User: The target is an LprI family lysozyme inhibitor from Enterobacteriaceae.

Target sequence: MTSPPPDEEYRIADTKLNDIWKKLPFEKRKFLIPSQRKWIKKQAICNQDMQCLIDMTNKRIIELESENEK

Starting nanobody, numbered sequentially: QVQLVESGGGLVQAGDSLRVSCAGSGFSISDYTLGWFRQAPGKEREFVASIGIYGATLYADSVRGRFTISRDNAESMMYLQMNSLKPEDTAVYYCAASNSLVGATIPEEDIDYWGQGTQVTVSS

Advisor: Every structure here is computed, and each verdict on binding comes from evaluating those modelled interfaces, with nothing measured.

User: What does L58F+T105P+D110F do to the nanobody? In CDR2, L58 rests on target Y10 and R11. In CDR3, T105 hydrogen-bonds to target D14 and touches N18, while D110 forms a salt bridge with target K22.

Advisor: The mutant ranks worse, and no reliable pose emerges. Proline lacks threonine's hydroxyl and backbone NH, and phenylalanine cannot pair with a lysine's charge, so lost polar contacts are a plausible cause.

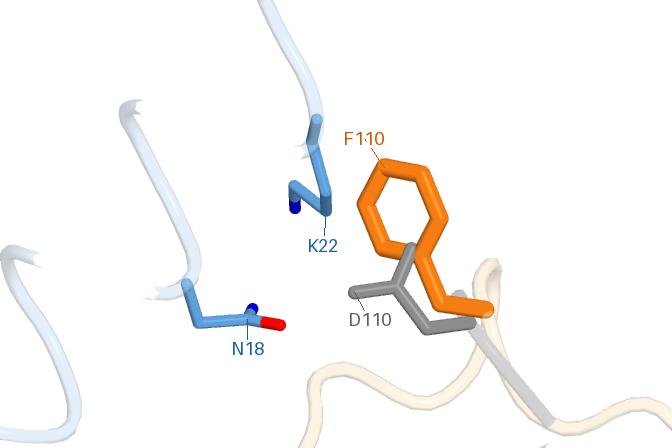
D110F overlaid on the earlier pose near target N18 and K22, with the old side chain gray, the new one orange and target residues blue. The close-ups each come from a single predicted structure, whose polar contacts are dashed; some don't hold up in repeat predictions, and the text doesn't count them.

User: What about I53R+V102S? I53 in CDR2 has no lasting contact, and V102 in CDR3 lies against target L17 and N18.

Advisor: This ranks better and becomes the baseline. R53 grazes target I40, while S102 keeps N18 and lets go of L17. Serine may suit the polar N18, but the contacts don't clearly explain the gain.

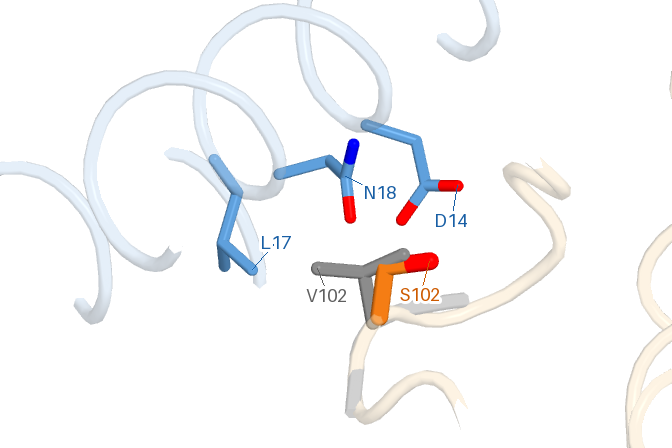
V102S beside target D14, L17 and N18.

User: And S102H+T105R+D110Y? S102 touches target N18, T105 bonds to target D14, and D110 pairs with target K22.

Advisor: Binding is predicted to weaken sharply, with no dependable pose. Larger side chains may crowd CDR3 against the target helix, and the hydroxyl at 105 and charge at 110 are both gone.

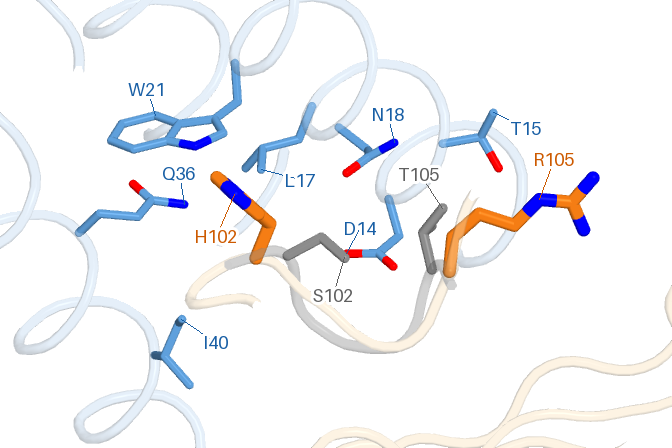
T105R and S102H overlaid on the earlier pose near target D14, T15, L17 and N18.

User: How does Y54W+Y59R fare in CDR2? Y54 lies across target I40, K41 and A44, and Y59 brushes target R11.

Advisor: It is predicted to destabilize the complex. W54 only skims target A44 and Q48, and R59 grazes target D7, against which the nanobody's R64 no longer packs. Tryptophan probably fits the tyrosine's site poorly, though either edit could be responsible.

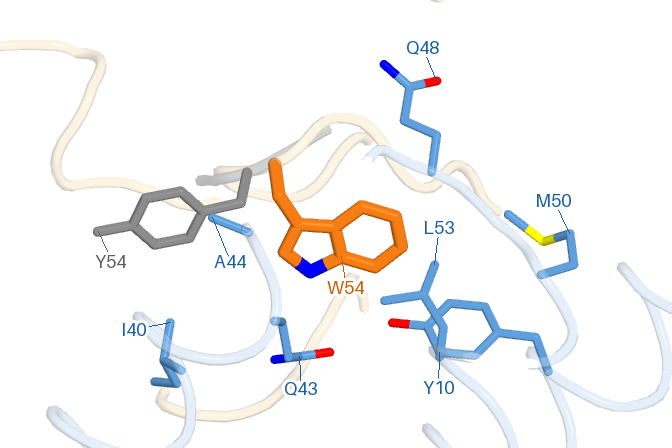
Y54W near target I40, Q43, A44 and Q48.

User: What happens with S28T+G55S+P107D? S28 in CDR1 and G55 in CDR2 make no regular contact, and P107 in CDR3 lightly touches target N18 and K22.

Advisor: The edits are predicted to strengthen binding, and all join the baseline. D107 hydrogen-bonds to target N18 and forms a salt bridge with K22, S55 brushes target Q48, and T28 makes no contact. Another acid beside the lysine is the likeliest explanation, although it isn't tested alone.

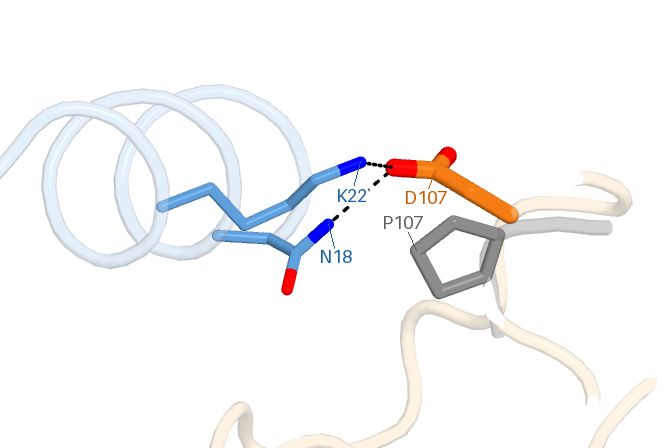
P107D beside target N18 and K22.

User: And L58I+N99S? L58 sits on target Y10 and R11, while N99 in CDR3 has no steady partner.

Advisor: The mutant ranks better, so both edits carry forward. I58 meets the same target residues, and S99 still has no partner. Isoleucine's branching may fit more snugly, but the contacts leave the gain unexplained.

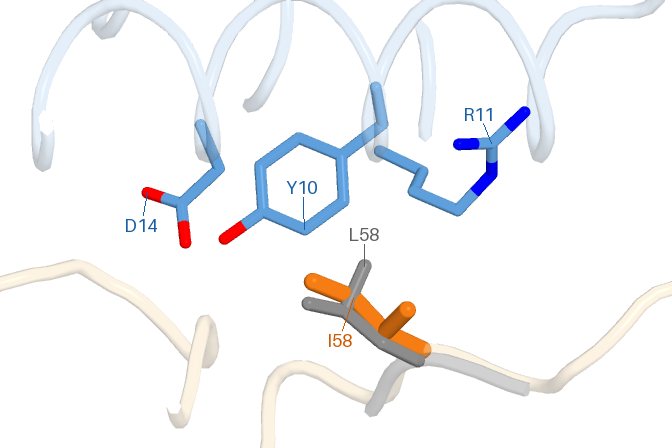
L58I beside target Y10, R11 and D14.

User: What does I29L+T57A do? I29 in CDR1 is off the interface, and T57 in CDR2 grazes target Y10.

Advisor: The ranking is essentially unchanged, and the baseline stays. L29 makes no contact, and A57 still grazes Y10. Nanobody S55 and A104 gain contact with target Y10, while A56 loses it and T105 packs less against the target, so the changes may cancel.

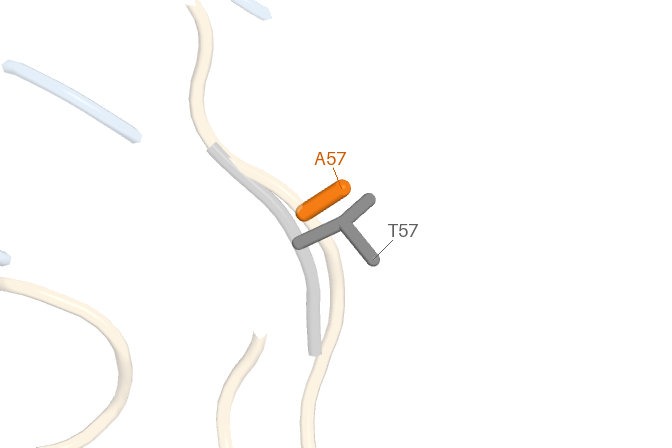
T57A, with no target residue close enough to draw.

User: What about R53K+D110G? R53 now rests on target I40, and D110 pairs with target K22.

Advisor: Predicted binding weakens. Neither new residue keeps a steady contact. Lysine preserves the charge at 53 but not the packing, and glycine gives up the salt bridge, so either loss could matter.

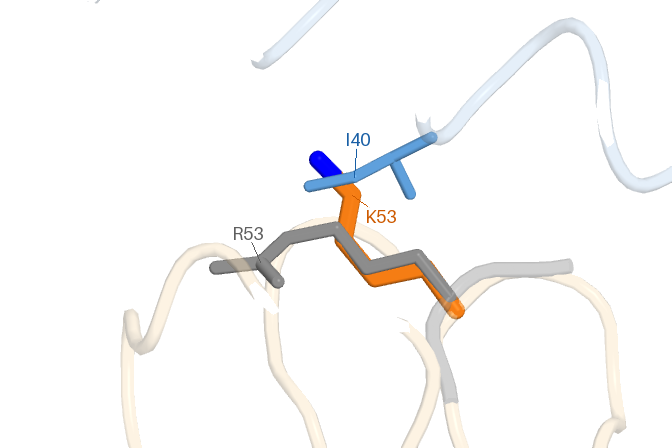
R53K near target I40.

User: And I29L+T33V? Neither CDR1 residue has a regular contact with the target.

Advisor: It ranks about level with the baseline, which stands. Both replacements stay off the interface, which likely explains why these mild edits are tolerated.

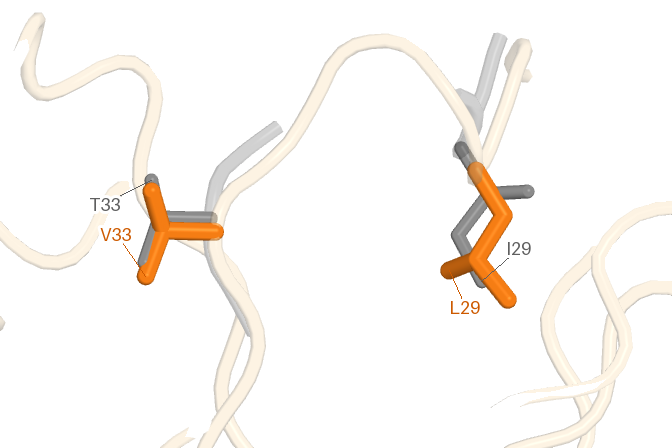
I29L and T33V, with no target residue near enough to show.

User: How about Y54K+D110P? Y54 covers target I40, K41 and A44, and D110 forms its salt bridge with target K22.

Advisor: This mutant is predicted to destabilize the complex. K54 touches target K41, Q43 and A44 but leaves I40. P110 has no partner, and nanobody E109 also loses its bridge to K22. Proline may distort the loop, while lysine seems a poor substitute for a ring on I40.

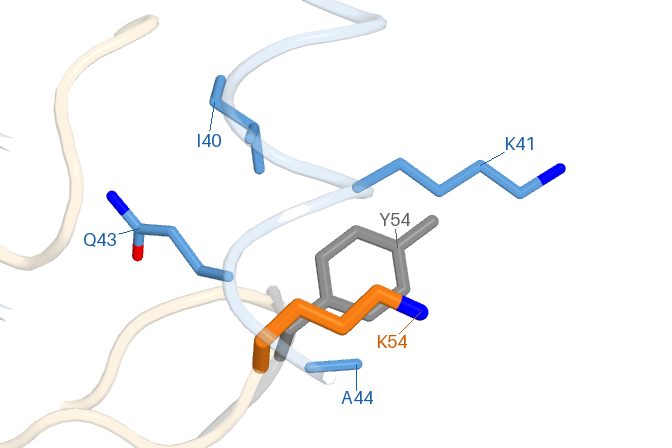
Y54K among target I40, K41, Q43 and A44.

User: What if S55G+I58L+S102V restores the starting residues? S55 brushes target Q48, I58 sits on target Y10 and R11, and S102 touches target N18.

Advisor: It ranks worse. G55 and L58 keep the same partners, and V102 even regains target L17. The contacts don't account for the drop, but they show that touching more of the target need not help.

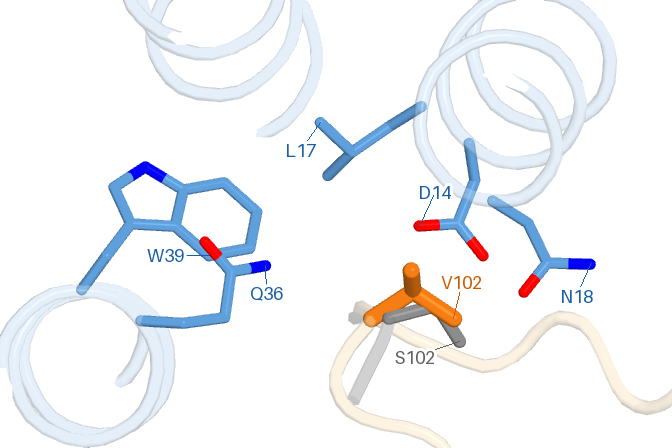
S102V near target D14, L17 and N18.

User: And I58F+G103L+T105S? I58 meets target Y10 and R11, and the backbone of G103 bonds to target D14. T105 bonds to target D14 and T15 and packs against them and N18.

Advisor: A large loss of binding is predicted, and the pose is uncertain. Leucine may not fit where glycine brings the backbone close to D14. Serine also lacks threonine's methyl group and phenylalanine adds bulk, so no single cause stands out.

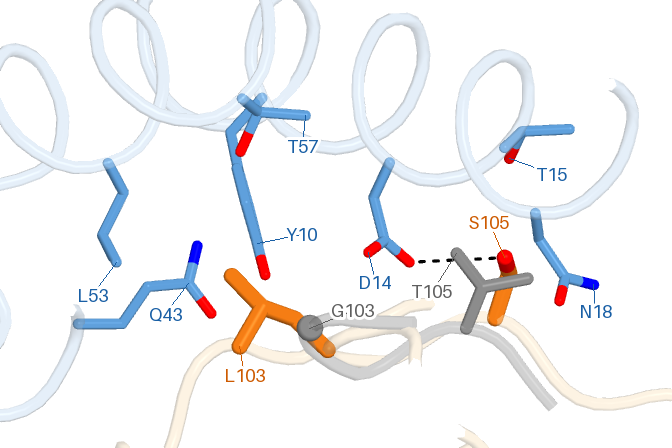
T105S and G103L near target Y10, D14, T15 and N18.

User: What does I58L+T105H do? I58 lies on target Y10 and R11, and T105 nestles against target D14, T15 and N18.

Advisor: It ranks far worse. L58 keeps its partners. H105 retains the packing and its backbone bond to target D14, and bonds to T15, but loses the side-chain bond to D14 and the bonds to the target's backbone. Since I58L also appears in a milder loss, the missing threonine hydroxyl is the stronger suspect.

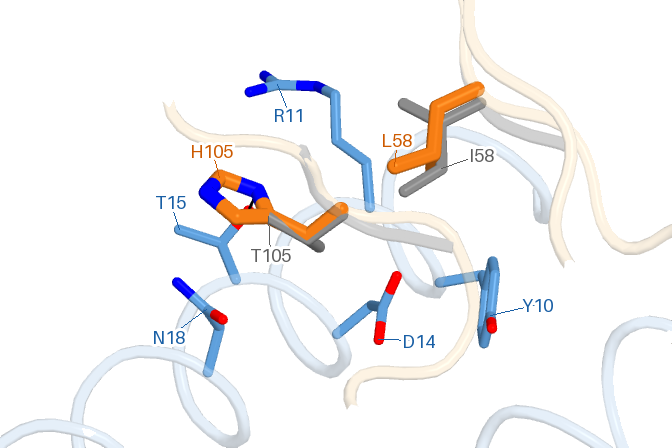
T105H and I58L beside target Y10, R11, D14, T15 and N18.

User: What about I58W+D107A? I58 contacts target Y10 and R11, while D107 bonds to target N18 and pairs with K22, close to the like-charged D19.

Advisor: The complex is predicted to be much less stable, with no trustworthy pose. Alanine cannot make aspartate's polar contacts, and tryptophan may be too large. Every mutant with a ring at 58 lacks a reliable pose, though each has other edits too.

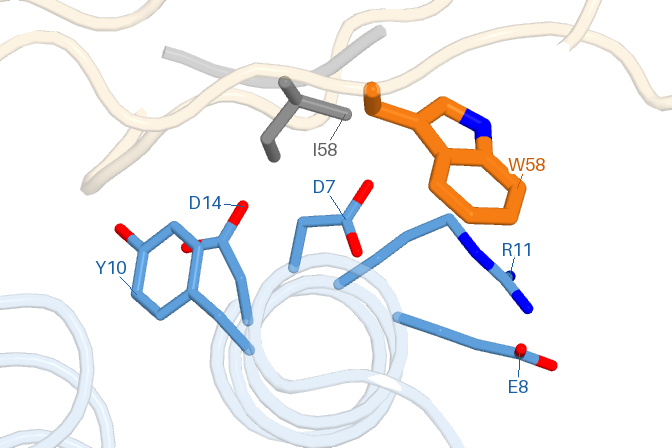
I58W near target D7, Y10, R11 and D14.

User: And I58V+S100T? I58 rests on target Y10 and R11, and S100 in CDR3 just reaches target N18.

Advisor: The mutant ranks below the baseline, although both residues keep their partners. Valine may fill the space less fully, or threonine may crowd the loop; the contacts don't settle it.

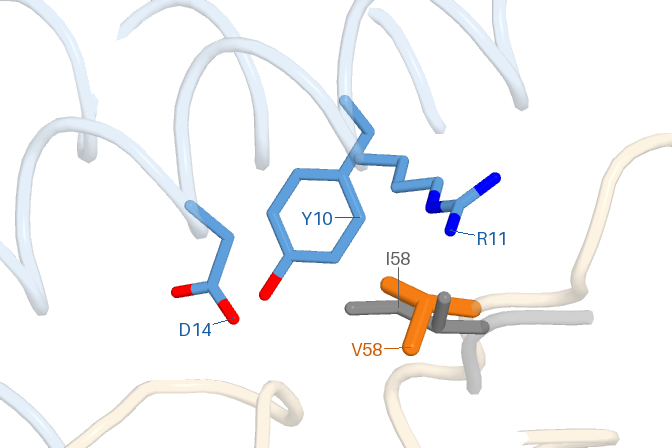
I58V beside target Y10, R11 and D14.

User: How does Y54R+T105E fare? Y54 lies on target I40, K41 and A44, and T105 is hydrogen-bonded to target D14 and T15.

Advisor: It is predicted to weaken binding greatly. The pose shifts: R54 lands on target L53, E105 pairs with target K22, and nanobody A56 and I58 leave target Y10. Glutamate is probably repelled by D14, and the new salt bridge apparently cannot replace the lost anchors.

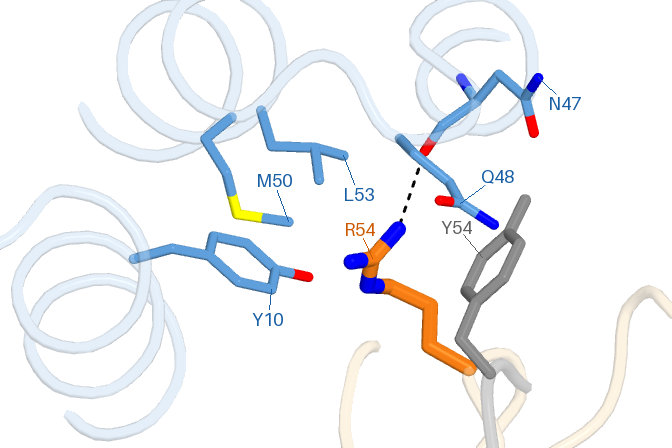
Y54R near target Y10, Q48, M50 and L53, with the old binder overlaid on the new pose.

User: What happens with Y54L+D107Q? Y54 spans target I40, K41 and A44, and D107 engages target N18 and K22.

Advisor: This ranks worse. L54 keeps target I40 and A44 and gains a backbone bond to Q48, but loses K41. Q107 trades the salt bridge for a hydrogen bond to target K22 and loses N18. The smaller surface at 54 and the missing charge at 107 may both contribute.

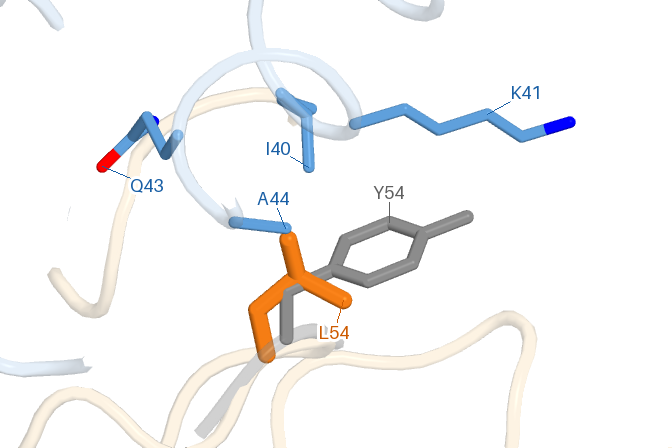
Y54L among target I40, K41, Q43 and A44.

User: Which design is best overall?

Advisor: The baseline carrying S28T+I53R+G55S+L58I+N99S+V102S+P107D ranks far better than the start, and its interface is confidently predicted.

Final sequence: QVQLVESGGGLVQAGDSLRVSCAGSGFTISDYTLGWFRQAPGKEREFVASIGRYSATIYADSVRGRFTISRDNAESMMYLQMNSLKPEDTAVYYCAASSSLSGATIDEEDIDYWGQGTQVTVSS

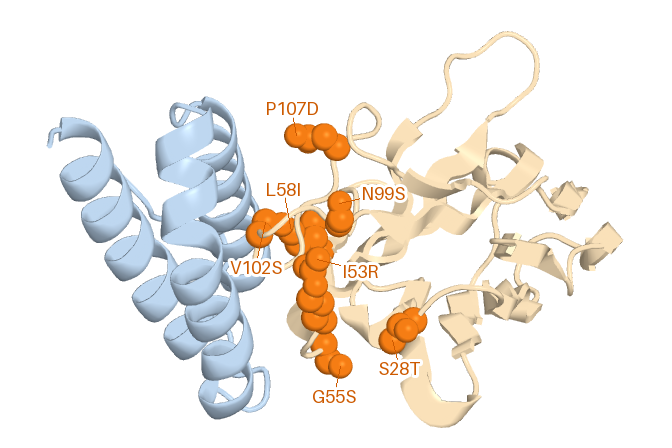
The whole final complex, with the target pale blue, the binder pale orange and side chains that differ from the start as orange spheres.

User: What does this target want from a binder?

Advisor: The predictions favor a CDR3 that presents the backbone of G103, A104 and T105 to target D14, with threonine's small, hydroxyl-bearing side chain at 105. They favor acids at 107, 109 and 110 around target K22, and the best design has a small serine at 102 beside target N18.

For packing, they favor tyrosine at 54 across target I40, K41 and A44, arginine at 53 on I40, and isoleucine at 58 on target Y10 and R11. Nanobody L101 lies among target W21, I33, Q36, R37 and I40, and framework R64 pairs with target D7, though neither is tested by an edit.

The predictions disfavor rings at 58, bulk at 103, replacing Y54 or T105, and removing the acid at 107 or 110. Because the edits come in groups, each of these preferences is an inference.